Changing a nanobody against a Phyllobacterium DUF6894 protein

The target was a DUF6894 domain-containing protein from Phyllobacterium, possibly just one domain of it. The site took in one face of a helix, the neighbouring strands and nearby loops, with a mix of hydrophobic and acidic side chains.

Target sequence: MPLFRFVFDEGEGLDAITPIAFPDHEAAIDAAHKAAKESLIDAVIEGYDPTTWVVRIYNEPGELLKTIFVSDLLRTKTE

Starting nanobody: QVQLQESGGGLVQPGGSLRLSCAASGTDSRIRYMGWYRQAPGKERELVASILSGALIAYAESVEGRFTISRDNVKNTLYLQMNSLKPEDTAMYYCRDEKTGSWGQGTQVTVSS

This is the structural model for those sequences.
């Protein structure tokens, strides 16, 4: 399975870059969305402002595949 | 400042199991980005397992399938369940808060017959 790197940027540049295997980049992006939701929930509980926080997903060669903005998770779907 | 306290190490026979704990204190923040590292005498400290979220967990190849990292955000505690222990798992085990770079003091794991 291909390897992906995940970088969490909470203003001070936390670089958690341990590669993790997923079947494809869509699965990796889905896992990163779940991780971003956890970060949002934790920020709300702890009273932090997560509006600038992002999760970036890279493939093994180092190409940026997706940037997930934690603030985008605050939007609610409308009909 | 977060303070980290490991416990649960000890002497165990090959094939045995241990569960390490890392209690976080000195902060109101929940632990989030955490890792277990180990250092054997004369060797460099190496990553054993890391947890970035419930969906983002990584293991060193040498421990995959035998060790399980987990965390309890209510107790602010990180765990490492170590099964099928081998003599090469003998090391001082450290937890690390990856956000702050803080280390615990370590807990010794010795696997010997």
């Amino acid at each position: 399975m291909p390897l992906f790197r995940f970088v969490f940027d909470e203003g001070e540049g936390l670089d958690a870059i341990t590669p993790i295997a997923f079947p494809d980049h869509e699965a990796a992006i889905d896992a990163a969305h779940k991780a971003a939701k956890e970060s949002l929930i934790d920020a709300v509980i702890e009273g932090y402002d997560p509006t600038t926080w992002v999760v970036r997903i890279y493939n093994e060669p180092g190409e940026l595949l997706k940037t997930i903005f934690v603030s985008d998770l605050l939007r609610t779907k409308t009909e | 400042q977060v303070q980290l306290q490991e416990s649960g190490g000890g002497l165990v026979q090959p094939g045995g199991s241990l569960r390490l704990s890392c209690a976080a204190s000195g902060t109101d923040s929940r632990i989030r980005y955490m890792g277990w590292y180990r250092q054997a005498p004369g060797k460099e400290r190496e990553l054993v397992a890391s947890i970035l979220s419930g969906a983002l967990i990584a293991y060193a190849e040498s421990v995959e399938g035998r060790f399980t990292i987990s965390r309890d955000n209510v107790k602010n505690t990180l765990y490492l369940q170590m099964n099928s222990l081998k003599p090469e798992d003998t090391a001082m085990y450290y937890c690390r808060d990856e956000k702050t770079g803080s280390w615990g003091q370590g807990t010794q794991v010795t696997v010997s017959s």

Nanobody numbering here is sequential along the chain. All structures and effects on binding were computational predictions, and none was measured. Each variant was compared with the baseline, the best design up to that point.

The first change, Leu56Tyr in the binder's CDR2, ranked worse. Leu56 had nestled among target Phe6, Phe8, Ile20, Phe22, Ala31 and Ala35, a hydrophobic pocket between helix and strands. The variant could not be placed reliably, but a larger ring with a polar tip was plausibly a poor fit there.

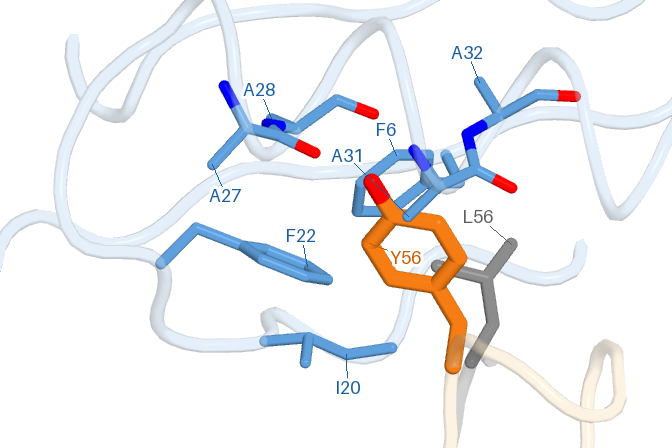
Leu56Tyr laid onto the earlier pose near target Phe6, Ile20, Phe22 and Ala31, with the old side chain gray, the new one orange and target residues blue. Each close-up shows one of several predicted models, with close polar atoms joined by dashes; the description keeps to bonds found in a majority of the models.

Leu56Ile ranked about the same as the baseline. Isoleucine kept target Phe6, Ile20 and Ala31 while losing Phe8, Phe22 and Ala35. An aliphatic side chain of the same size apparently sufficed, and leucine stayed.

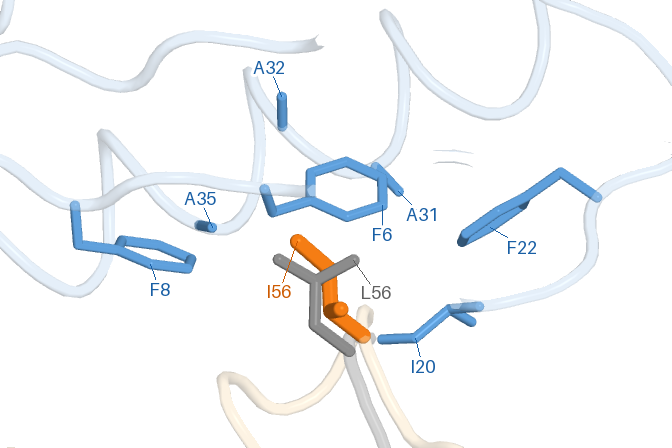
Leu56Ile among target Phe6, Phe8, Ile20, Phe22, Ala31 and Ala35.

Arg30Tyr with Tyr33Arg, both in CDR1, left the ranking essentially unchanged. Position 30 gave up a salt bridge to target Asp42, keeping only contact with Glu46. Position 33 stayed against target Phe8 but traded hydrogen bonds to Glu10 and Ser39 for a salt bridge to Glu10. The two may have offset each other, and neither was kept.

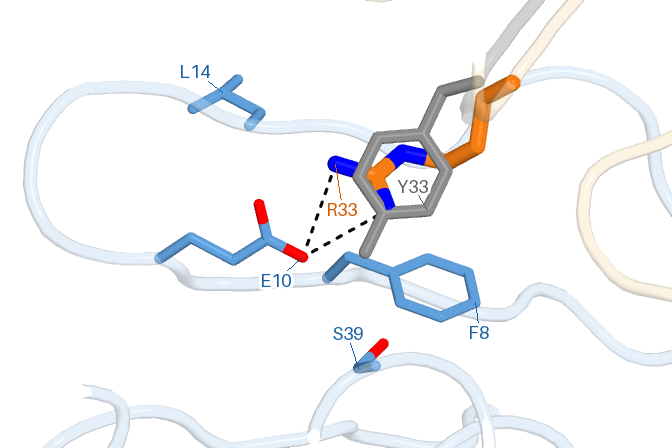
Tyr33Arg with target Phe8, Glu10, Leu14 and Ser39.

Arg30Lys alone also ranked level. Lysine touched target Glu46 but lost the Asp42 salt bridge, the Ile45 contact and a backbone hydrogen bond, suggesting that these mattered little in this pose. Arginine remained.

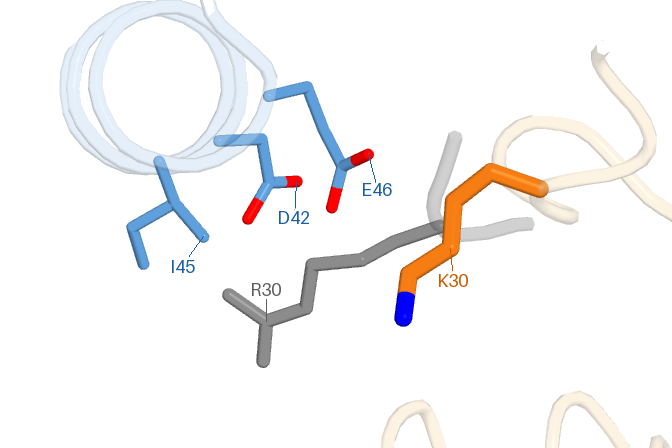
Arg30Lys beside target Asp42, Ile45 and Glu46.

Combining Ser53Asn and Leu56Val in CDR2 ranked worse. Binder Ser53 had rested against Ala35 on the target helix, and the variant's placement was too uncertain to read new contacts. Asparagine might have crowded the helix, or valine underfilled the pocket.

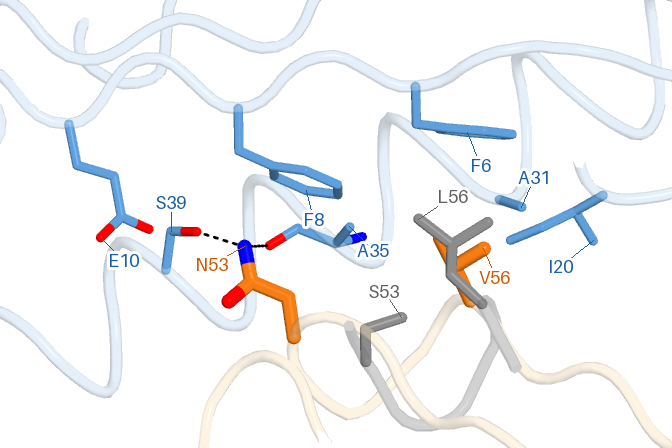
Ser53Asn and Leu56Val near target Phe6, Phe8, Ile20, Ala31, Ala35 and Ser39.

Leu52Arg with Ser53His ranked worse too. Position 52 left target Phe8 for Ile17 and a salt bridge with Asp15, while His53 touched Phe8 and Ala35 and hydrogen-bonded to Ser39. The pose shifted, and binder Tyr33 lost its hold on target Phe8 and Glu10. The new polar contacts seemingly did not repay that disruption.

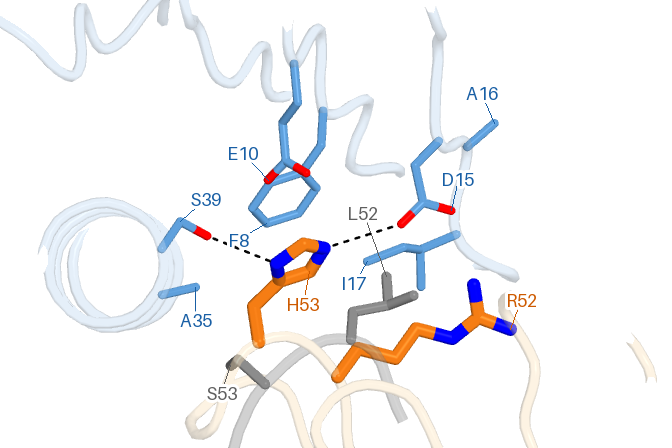
Leu52Arg and Ser53His with target Phe8, Asp15, Ile17, Ala35 and Ser39.

Ser29Phe in CDR1 made no real difference to the ranking and was dropped. Serine had only grazed target Glu46 and Tyr48, and the phenylalanine ring found no lasting partner.

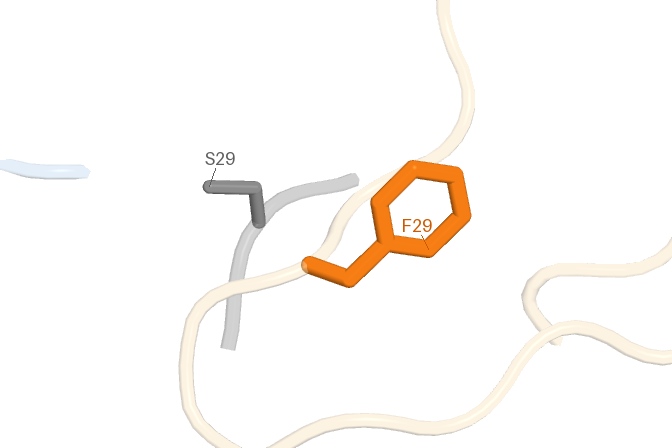
Ser29Phe with the old binder laid onto the new pose and no target residue near enough to draw.

Ile57Val in CDR2 ranked about the same and was also left behind. Both side chains merely brushed target Ile20, so one carbon less probably had little to affect.

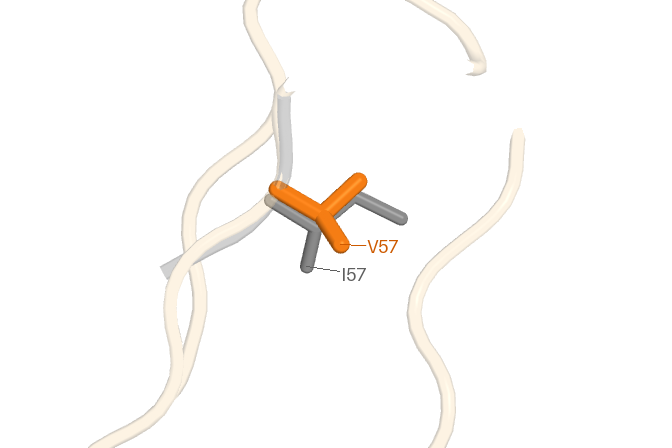
Ile57Val, with no target residue near enough to draw.

Ser50Gln together with Gly54Arg, both in CDR2, ranked better. Serine had hardly reached target Thr18, whereas the longer glutamine hydrogen-bonded to its backbone. Arg54 preserved glycine's backbone hydrogen bond to target Glu38 and added side-chain contact and a salt bridge with it. Either could have supplied the gain, and both entered the baseline.

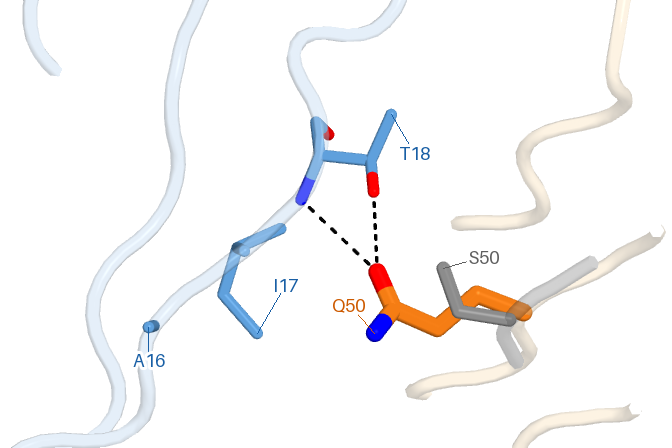
Ser50Gln beside target Ala16, Ile17 and Thr18.

On that background, Ser53Ala ranked about the same. Alanine sat against target Ala35 just as serine had, so the hydroxyl seemed dispensable. Serine was retained.

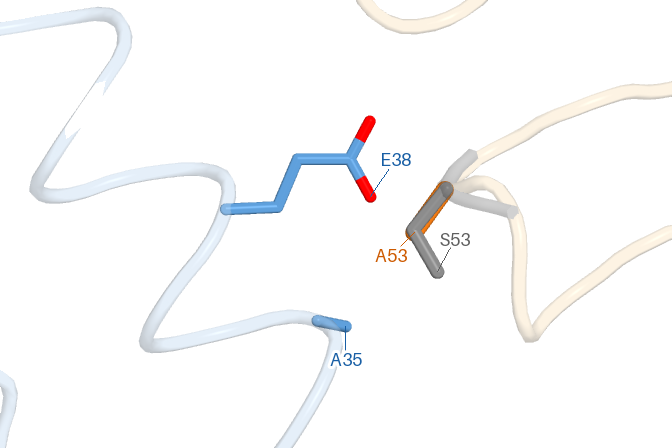
Ser53Ala next to target Ala35 and Glu38.

Tyr33Val ranked better and became the baseline. Tyrosine had contacted target Phe8 and hydrogen-bonded to Glu10; in a shifted pose, valine lay along the target strand at Asp15, Ala16 and Ile17. Binder Arg30 gained target Tyr48, binder Ile31 met Ser39, and framework Asn73 hydrogen-bonded to Asp42, although binder Arg32 lost its Glu10 salt bridge and Leu56 lost Phe8. The smaller side chain probably let the nanobody settle more comfortably against the strand.

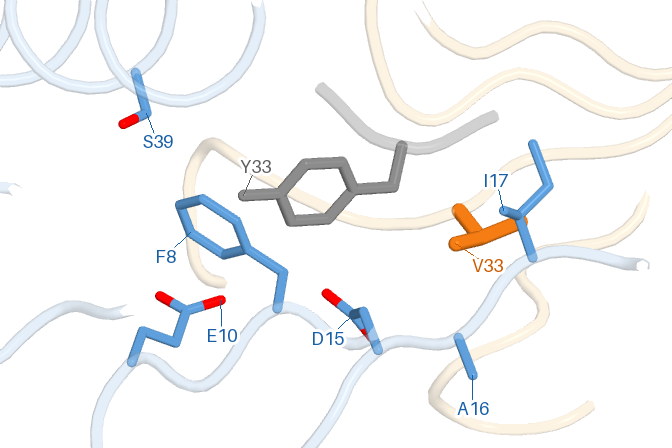
Tyr33Val with target Phe8, Glu10, Asp15, Ala16 and Ile17.

Arg32Gln in CDR1, paired with Leu56Phe, ranked far worse and yielded no trustworthy pose. Binder Arg32 had been only skimming target Asp15, while Leu56 still occupied the pocket. Trouble with a ring at 56 would echo the tyrosine result, but the loss of arginine could also have contributed.

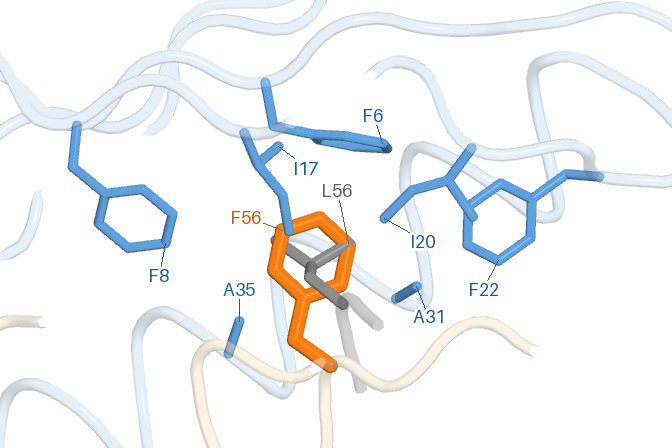
Leu56Phe among target Phe6, Phe8, Ile20, Phe22, Ala31 and Ala35.

Ser53Asn on its own ranked far worse. Where serine had simply touched target Ala35, asparagine hydrogen-bonded to that residue's backbone and to Ser39, and contacted Glu38. However, neighbouring binder Arg54 lost its backbone hydrogen bond to Glu38. Since alanine had been tolerated and the asparagine and histidine variants all fell behind, position 53 probably needed to stay small for CDR2 to seat against the helix.

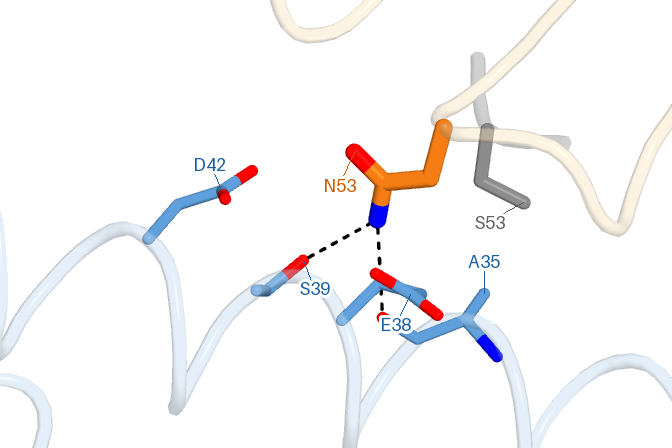
Ser53Asn beside target Ala35, Glu38, Ser39 and Asp42.

With Arg32Pro, the design ranked far worse. Proline touched target Phe8, Glu10 and Asp15, more than arginine had, and other CDR1 contacts rearranged, with binder Ile31 leaving target Ser39. The contacts did not explain so large a drop. Proline restricts the backbone and lacks an amide hydrogen, so it may have strained the loop.

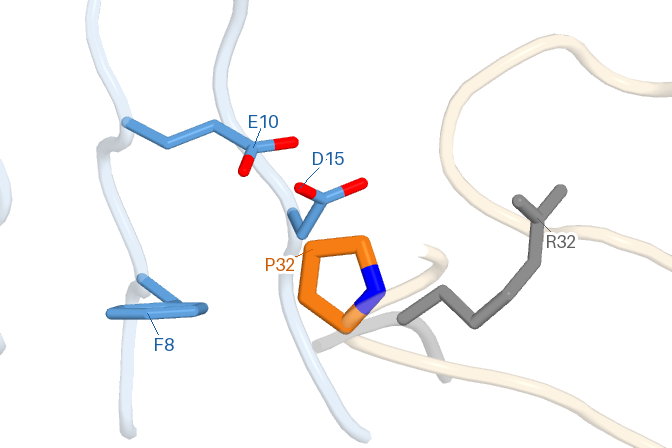
Arg32Pro against target Phe8, Glu10 and Asp15.

Ser29Gly with the reversion Val33Tyr ranked worse. Glycine scarcely reached target Glu46, and tyrosine left the Asp15 to Ile17 stretch for Phe8 and Glu10. The pose shifted, restoring salt bridges from binder Arg30 to Asp42 and binder Arg32 to Glu10, but separating Arg30 from target Tyr48. This fitted the earlier preference for valine, though glycine's share was not isolated.

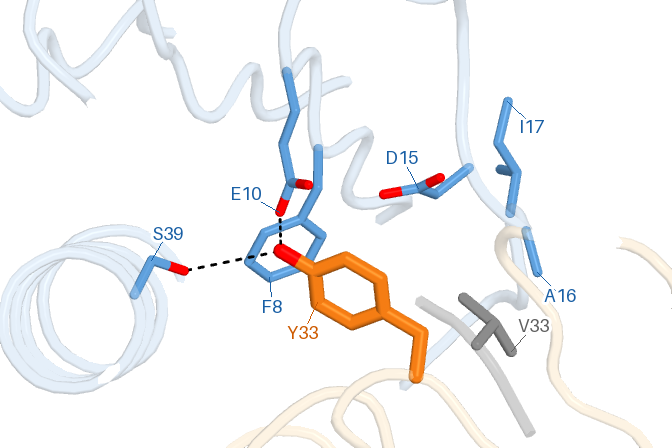
Val33Tyr with target Phe8, Glu10, Asp15, Ala16 and Ile17.

Arg32Asn plus Ile51Leu in CDR2 ranked far worse. Asparagine turned a marginal contact into hydrogen bonds with target Glu10 and Asp15, while position 51 stayed at the fringe of Ile17. Elsewhere, binder Ile31, Val33 and Leu56 lost target Ser39, Ala16 and Ala31, respectively. Either change might have loosened the fit of the loops.

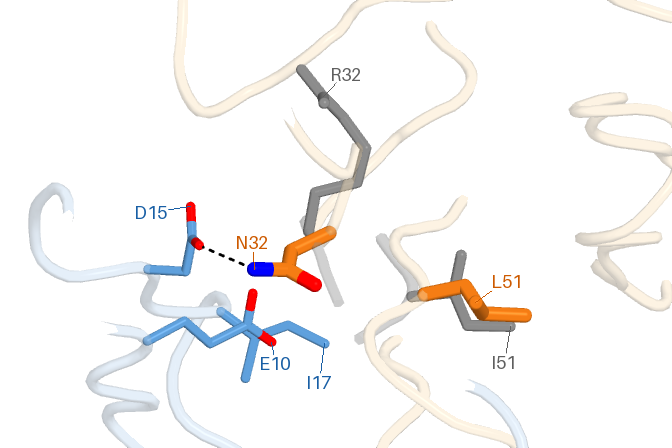
Arg32Asn and Ile51Leu near target Glu10, Asp15 and Ile17.

Ser29Lys ranked better and was carried forward. Serine had had no stable partner, but lysine formed a salt bridge with Glu12 in a target loop. Binder Asp28 gained a backbone hydrogen bond to target Tyr48, and binder Arg32 regained its Glu10 salt bridge as CDR3 Lys99 lost its own. A long, positive side chain likely suited this acidic edge in a way phenylalanine and glycine could not.

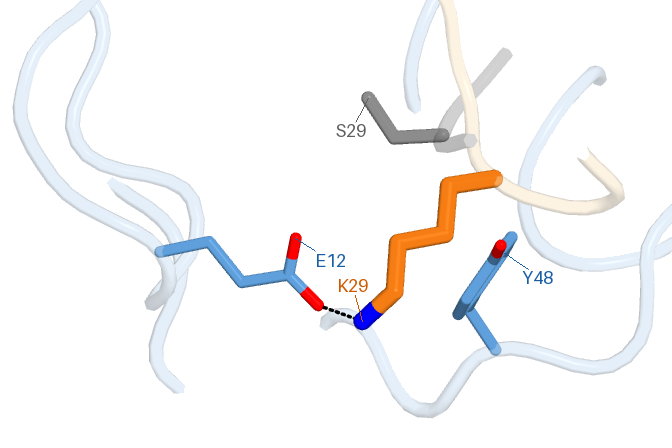
Ser29Lys near target Glu12 and Tyr48, with the old binder laid onto the new pose.

Arg32Leu with Ala58Tyr in CDR2 ranked better, and both were kept. Leucine held on to target Phe8 and Asp15 but gave up Glu10, which binder Arg30 now contacted, along with Ser39. Tyr58 extended alanine's contact with target Ile17 to Thr18. Leucine plausibly suited the Phe8 ring and tyrosine covered more surface, but neither was tried alone.

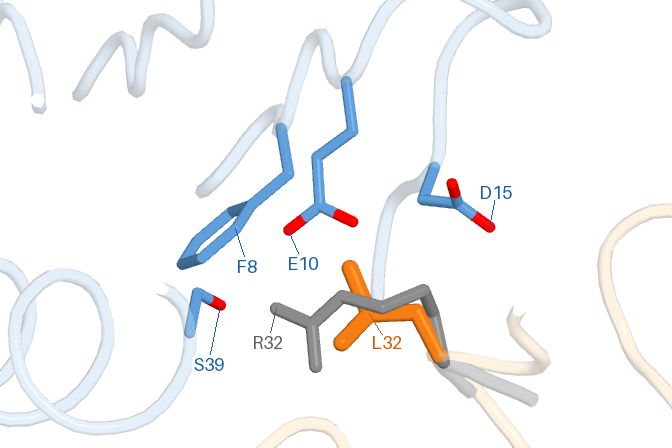
Arg32Leu with target Phe8, Glu10, Asp15 and Ser39.

That variant was the overall best, carrying Ser29Lys, Arg32Leu, Tyr33Val, Ser50Gln, Gly54Arg and Ala58Tyr. It ranked far better than the start, with a confidently predicted interface.

Final nanobody: QVQLQESGGGLVQPGGSLRLSCAASGTDKRILVMGWYRQAPGKERELVAQILSRALIYYAESVEGRFTISRDNVKNTLYLQMNSLKPEDTAMYYCRDEKTGSWGQGTQVTVSS

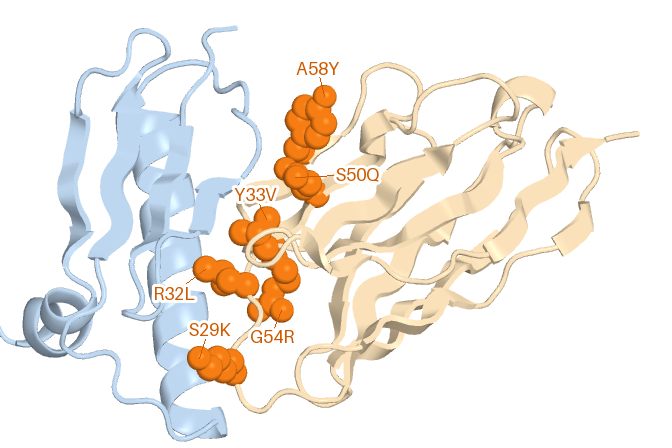
The whole final complex, with the target pale blue, the binder pale orange and side chains that differ from the start as orange spheres.

Taken together, the predictions favored a hydrophobic centre with positive charges around it. Binder position 56 called for leucine or isoleucine in the pocket around target Phe6, Ile20 and Ala31, and position 53 for serine or alanine against Ala35. Valine was preferred to tyrosine at 33, along target Asp15 to Ile17. Binder Leu32 and Leu52 covered target Phe8, while Gln50 and Tyr58 engaged Ile17 and Thr18, though none of these was tested singly.

At the rim, the predictions favored binder Lys29 opposite target Glu12. In the final model, binder Arg30 bridged to target Glu10, Asp42 and Glu46, binder Lys99 paired with Asp15, and binder Arg54 lay against Glu38 with its backbone hydrogen bond but no longer a salt bridge. They argued against aromatic rings at 56, larger side chains at 53 and proline at 32, and less firmly against amides at 32. Extra hydrogen bonds did not improve predicted binding when they came at the expense of neighbouring contacts.